# Editing a helical minibinder against ribosome-binding factor A

The target, ribosome-binding factor A from a Nitrospinota bacterium: MLSFKRSERVREMMIEEISDIIRNELKDPRIGFVTVMDADVAHNLRHADIYVSPMGTEEQKKNTIKGITSAAPFIRRLLGQRMKIKFVPEIAFKWDHTAEYSDRINRLLHSIKDKKGPTDDPAGR

The starting binder, 84 residues long: DDEIEALARRFRRIMRNALLDLLAFMRRYARRSAKDGLSAAEQLEFLENMKENFLELAAFLRKRFQREIRRARERRRRRRRRDD

This is the structural model for those sequences.
Amino acid sequence: MLSFKRSERVREMMIEEISDIIRNELKDPRIGFVTVMDADVAHNLRHADIYVSPMGTEEQKKNTIKGITSAAPFIRRLLGQRMKIKFVPEIAFKWDHTAEYSDRINRLLHSIKDKKGPTDDPAGR
Amino acid sequence: DDEIEALARRFRRIMRNALLDLLAFMRRYARRSAKDGLSAAEQLEFLENMKENFLELAAFLRKRFQREIRRARERRRRRRRRDD
């Protein structure tokens, strides 16, 4: 019970702080329109998956993914400063491929990659 | 209902963050446009692309919100039948 509440509070804090960092602290021009959708924080608080949804053309989405992935260590460092906790979970960005207008093509590619392997997906599969 | 209220609060947060993200992206674009001297056609294409991005996000969130509300109502109905 207490672990669940602590994990949920950390989850909410991470969503808000990571959203603000991406919005206001990154200067990489590759980073376009992107929104943090959710976070899954491990029970031991050592790891968190951060679910993000990039928007735009496929090229804009690819550039955003590259920029955010490159910035991940910087984002984690700023997150630690903002959250004022003794340890900061390792973070991994996961990309939401369910955006409606591109779903057919991405769904086909996603299905193929799930069966073949994870490495070609820029969202870090 | 506490579950439905928590779900609504979560989606309000996501929508607020999406609007802030769009605004920040538009401000970054305006600074680059002023510096780089983009043509009127390029500026219009960018604005149309931003409109499409926002509409895509709004549709995505609406679809997920509706799905989660439906699932929550089904769980509530099953609990009521069990209690009867």

The binder's first helix lies along a charged target helix bearing E16 and R23 and reaches the loop containing G32 and F33. Its second helix meets target F33, M37, M55 and residues around T98. All structures here are computed, and every verdict on binding is likewise a prediction, not a measurement.

## 1. D2E

Binder D2, at the start of the first helix, has no steady target contact. With glutamate there, predicted binding is essentially unchanged. The pose shifts, but E2 also finds no lasting partner, and the starting sequence remains the working design.

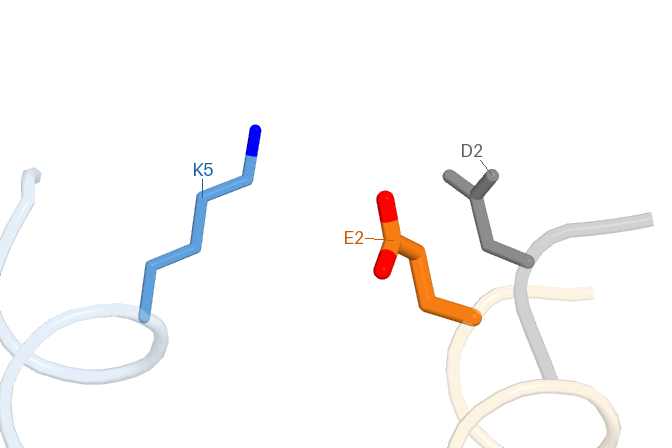
D2E near target K5, with the old binder laid onto the new pose, the old side chain gray, the new one orange and target residues blue. Dashes in these pictures mark polar contacts in a single prediction; some don't hold up in repeat predictions, and the text doesn't count them.

## 2. D21V+A24E+N53Y

Binder D21 forms a salt bridge with target R23, hydrogen-bonds to T35 and rests against F33. Binder A24 touches target R23, while binder N53 contacts target F33, M55 and the G56 backbone.

This design is predicted to bind far more weakly and has no reliable pose. Valine cannot replace the aspartate's polar bonds, a plausible cause, though the other edits may contribute.

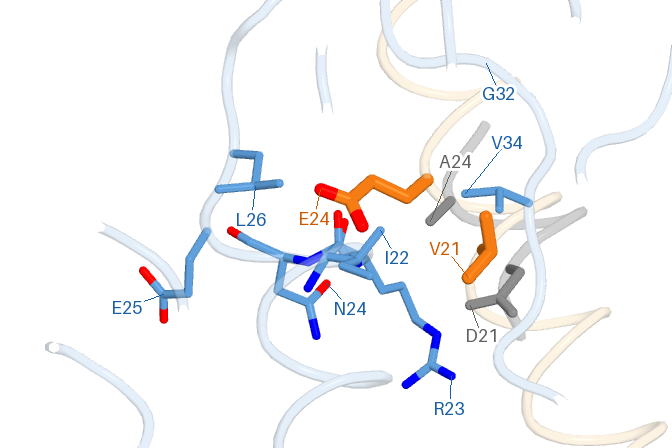
D21V and A24E laid onto the earlier pose, near target R23, N24 and V34.

## 3. D21S+F25P

Binder D21, which links target R23 and T35, changes along with F25, which lies against target G32 and F33. The result is a much poorer predicted binder with no dependable placement. Serine lacks the charge and proline tends to break helices, so either could be responsible.

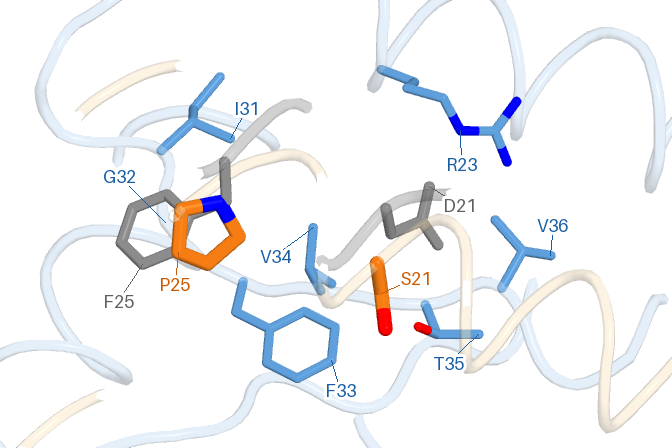
D21S and F25P laid onto the earlier pose, near target R23, G32, F33 and T35.

## 4. K35R

Binder K35, in the first helix, makes no lasting target contact. Predicted binding stays about the same. Arginine keeps the charge and is equally unengaged, so the edit is not kept.

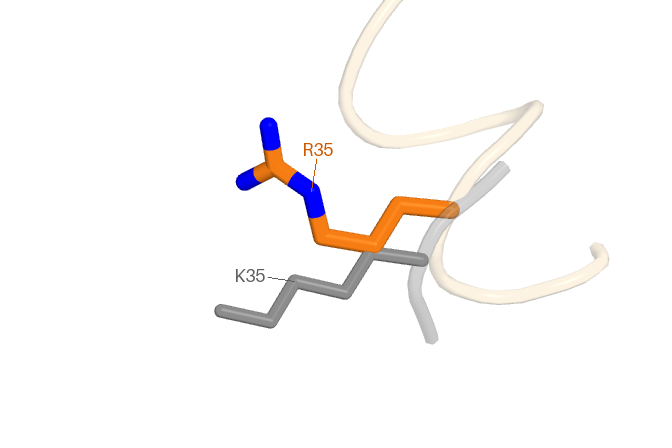
K35R, with no target residue close enough to draw.

## 5. I14G

Binder I14 packs against M37 on a target strand. The glycine design is predicted to bind much more weakly, and its pose is uncertain. This single edit probably costs both hydrophobic packing and helix stability.

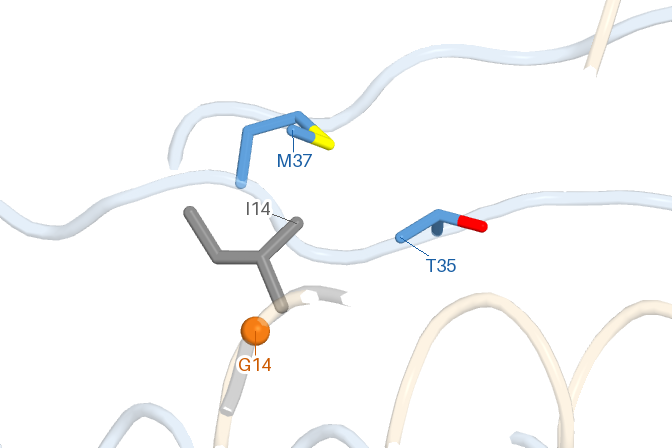
I14G beside target T35 and M37.

## 6. F25Y+R67Y+D84E

Binder F25 covers target G32 and F33, while R67 in the second helix and the terminal D84 have no steady partners. The combination is predicted to bind more tightly and becomes the working design.

In a shifted pose, binder Y25 retains the loop contacts, Y67 meets target I105, and R64 gains a salt bridge with target D38. Binder E84 stays free. An aromatic ring on a hydrophobic helix face is a reasonable explanation, but no edit is tested alone.

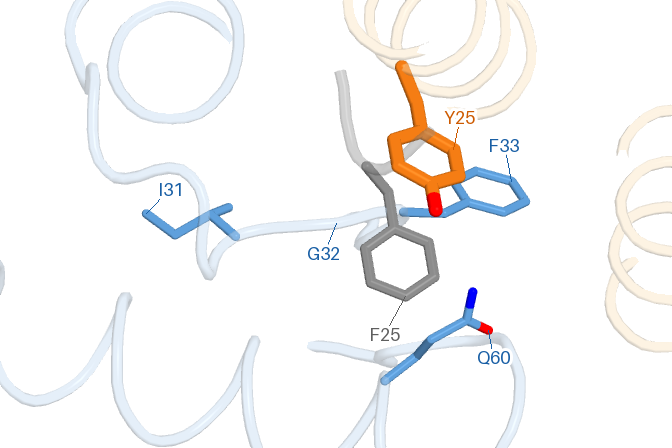
F25Y beside target I31, G32, F33 and Q60.

## 7. D21M+A24W

Binder D21 and A24 both contact target R23, and D21 also bonds to target T35. Predicted binding is far weaker with the larger pair, and no credible pose emerges. Methionine gives up the polar bonds, while tryptophan may crowd the site.

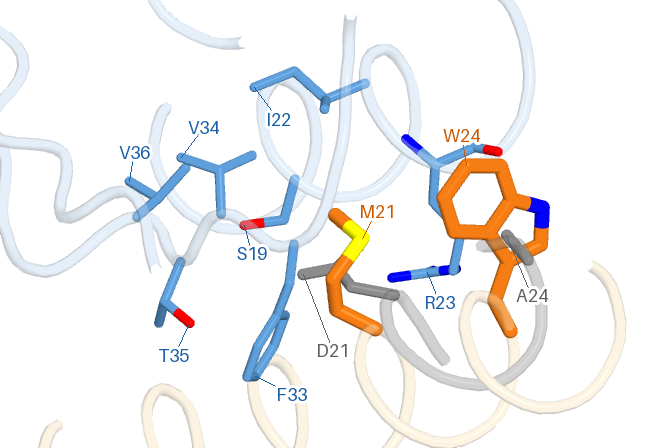
D21M and A24W near target R23, F33 and T35.

## 8. D21E+Y25L+R64K

Binder D21 holds target R23 and T35, and binder Y25 covers the target's F33 loop. Binder R64 pairs with target D38 and both bonds to and packs against Y101.

This is a far poorer predicted binder, without a trustworthy pose. Both charges survive, so side-chain reach, hydrogen-bond geometry or the lost ring may matter. The three effects cannot be separated.

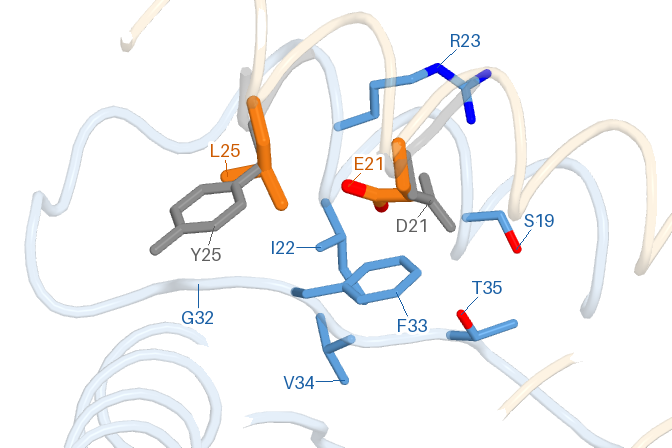
D21E and Y25L near target R23, G32, F33 and T35.

## 9. L20V+R81L

Binder L20 lies against target R23, and R81, late in the second helix, only grazes target T119. The design is predicted to bind more weakly.

Binder V20 still touches target R23 and L81 has no steady contact, while binder N17 loses a backbone hydrogen bond with target R23. The shorter valine may support that arginine less well, though R81L could share the blame.

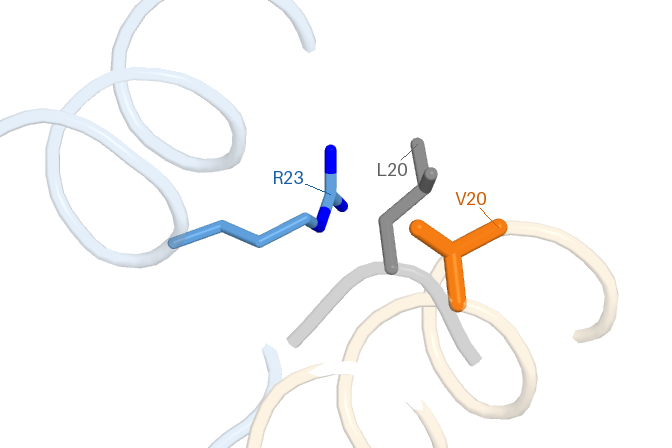
L20V beside target R23.

## 10. L22I

Binder L22 rests on target F33. Its isomer gives a poorer predicted binder. Binder I22 keeps that contact and Y67 gains target L108, but binder I14 loses target M37. Branching next to the backbone may disturb how the first helix sits.

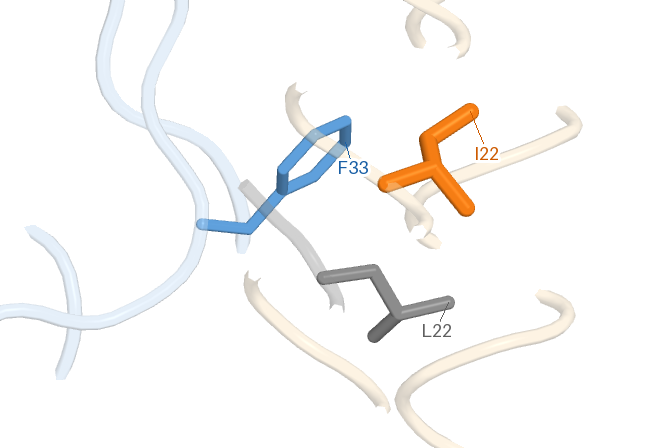
L22I beside target F33.

## 11. Y25H+R32M

Binder Y25 covers target G32 and F33, while binder R32 just brushes target P29. Together the edits are predicted to weaken binding.

The pose shifts, with binder H25 still on the loop, M32 unengaged and M50 reaching target F33. Binder R28 loses its hydrogen bond to the target I31 backbone. A smaller, more polar ring may suit this loop less well, but that edit is not isolated.

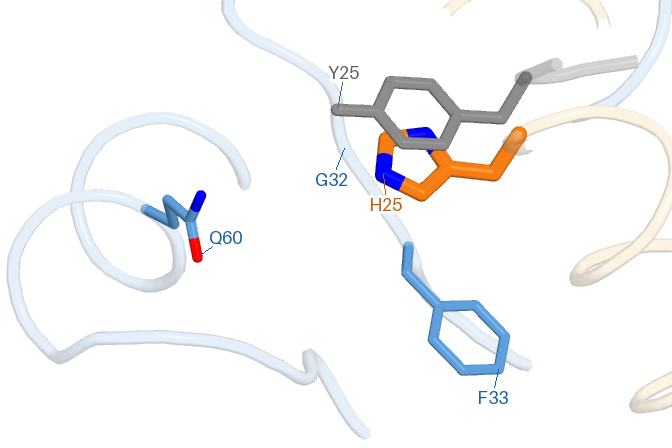
Y25H beside target G32, F33 and Q60.

## 12. N17W+F60V+R64Q

Binder N17 hydrogen-bonds with target E16 and R23. Binder F60 packs against target M37, T98 and Y101, and binder R64 engages target D38 and Y101.

The design is predicted to bind far more weakly and cannot be placed reliably. Added bulk on the first helix, or lost packing and charge on the second, could each account for this.

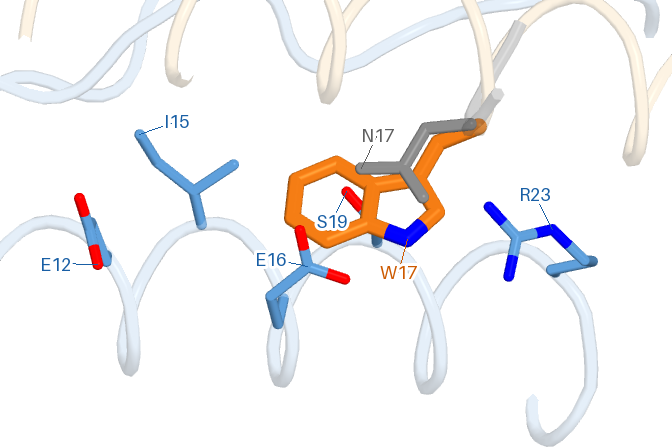
N17W laid onto the earlier pose, near target I15, E16, S19 and R23.

## 13. R64M

Binder R64, partner to target D38 and Y101, now changes alone. The result is a poorer predicted binder. Binder M64 still packs on target Y101 but forms neither the salt bridge nor the hydrogen bond, and in the shifted pose binder L57 leaves target M37. The arginine's polar tip appears to help position the second helix.

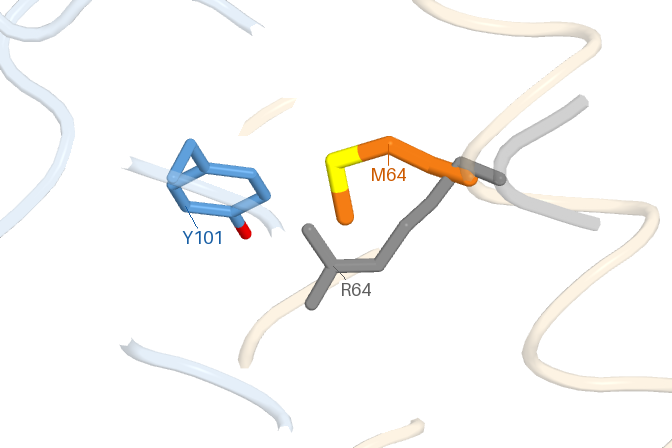
R64M near target Y101, with the old binder laid onto the new pose.

## 14. R64M+R78M

Replacement of binder R64, with its bonds to target D38 and Y101, is joined by an edit at R78, which touches target P122. Predicted binding is again weaker than for the working design.

Binder M64 only skims target I105 and L108, and M78 has no steady partner. As the pose moves, binder L57 and F60 leave target M37, and F60 meets target I105. Binder M50 and F54 replace N53 on target F33. This rearrangement also fits a positioning role for R64.

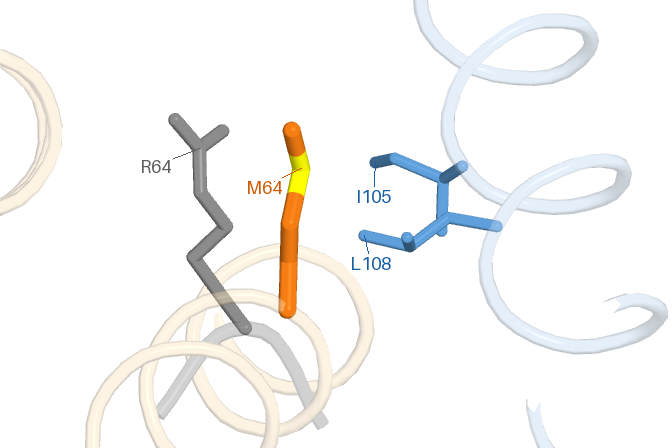
R64M near target I105 and L108, with the old binder laid onto the new pose.

## 15. L22A+F54Y

Binder L22 touches target F33, whereas F54, on the second helix, has no steady target contact. The pair is predicted to bind more tightly and is carried forward.

Binder A22, Y54 and M50 all contact target F33, and binder Y67 gains target L108. Alanine may leave room for the second helix to close around F33 in a way isoleucine does not, although its share cannot be separated from the tyrosine's.

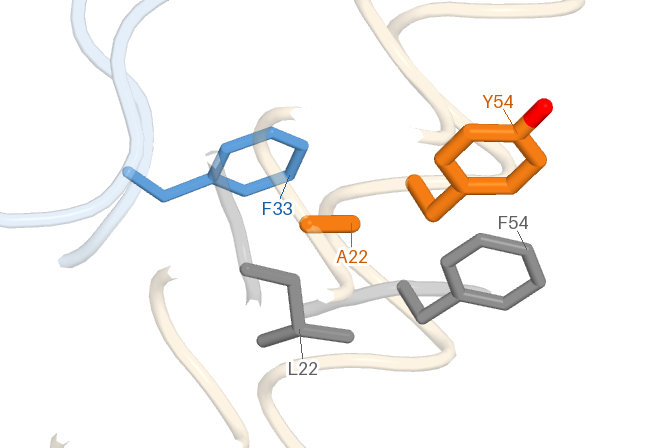
L22A and F54Y around target F33.

## 16. M50N

Binder M50, in the second helix, now packs against target F33. Asparagine there makes a better predicted binder and joins the working design.

Binder N50 hardly reaches target F33, but binder L57 now packs on it. Binder D21 adds packing with target T35 and binder E56 with target M55, while binder R10 loses packing with target R11. The smaller side chain may let its neighbors settle closer.

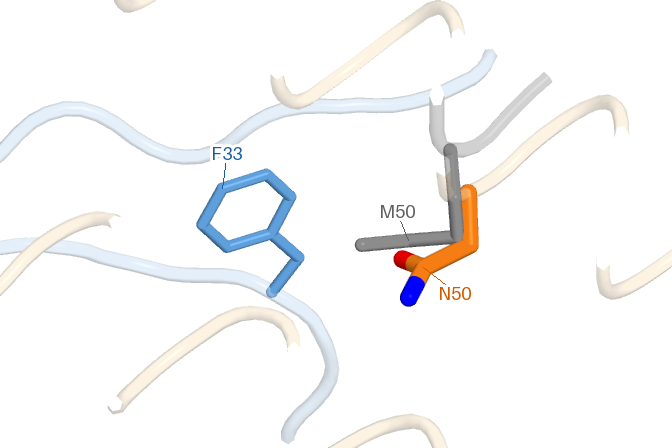
M50N beside target F33.

## 17. A24H+F65H

Binder A24 touches target R23, and F65, in the second helix, has no steady target contact. This design is predicted to bind more tightly, so both edits are kept.

Binder H24 packs against target R23 and hydrogen-bonds to its backbone, while H65 stays unengaged. Binder D2 and A6 gain target F4, and binder R9 pairs with target E12. Binder R28 loses its bond to the target G32 backbone, and binder R64 its salt bridge with target D96. The new histidine bond may help, though the edits are not tested separately.

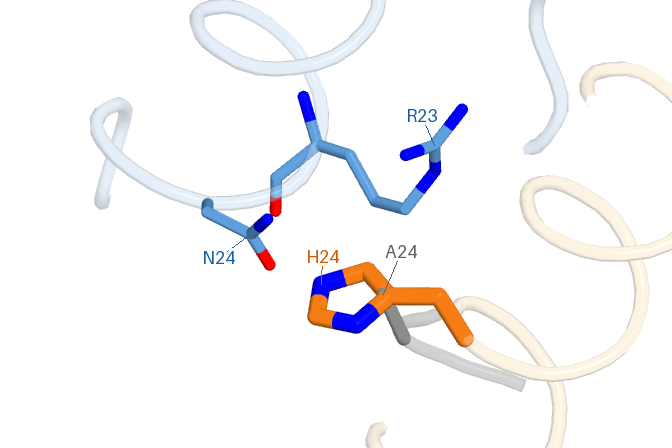
A24H beside target R23 and N24.

## 18. R13Q+N17Y

Binder R13 forms a salt bridge with target E16, and binder N17 now only brushes target I15, E16, S19, R23 and T35. Predicted binding is much weaker, with no convincing pose. Glutamine removes the charge pairing, and tyrosine may be too large for this enclosed spot, as tryptophan may have been.

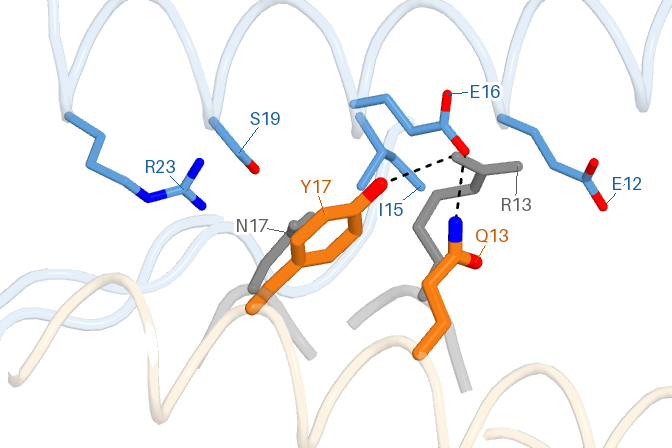
R13Q and N17Y near target E12, I15, E16, S19 and R23.

## What the target wants

The best design overall is design 17, which carries L22A+A24H+F25Y+M50N+F54Y+F65H+R67Y+D84E. It is a far better predicted binder than the start, with a confidently modelled interface.

Its sequence: DDEIEALARRFRRIMRNALLDALHYMRRYARRSAKDGLSAAEQLEFLENNKENYLELAAFLRKRHQYEIRRARERRRRRRRRDE

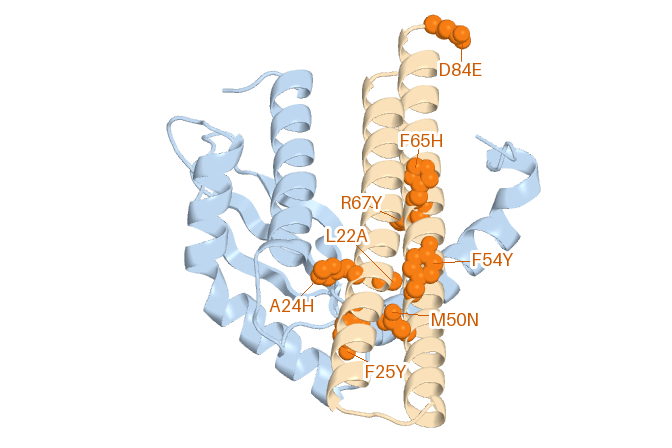
The final complex, with the target pale blue, the binder pale orange and side chains that differ from the start as orange spheres.

The predictions favor close packing around target F33, supplied by binder A22, Y25, N53, Y54 and L57, with a modest polar side chain at binder position 50. Binder L57, F60 and L61 cover target M37, binder I14 ends up against target I15, and binder Y67 lies on target L108, L109 and I112.

Polar contacts frame this hydrophobic center. Binder D21 links target R23 and T35, flanked by L20 and H24, and binder arginines 9, 10, 13 and 16 meet target E8, E12 and E16. Arginine is preferred over methionine at binder position 64, where it finally bonds to the target M37 backbone.

The clearest binder edits to avoid are I14G, L22I and R64M, each predicted to weaken binding alone. Every design that replaces D21 or puts an aromatic residue at position 17 is a far poorer predicted binder, though always with other edits present. The predictions therefore favor keeping that aspartate and leaving position 17 small.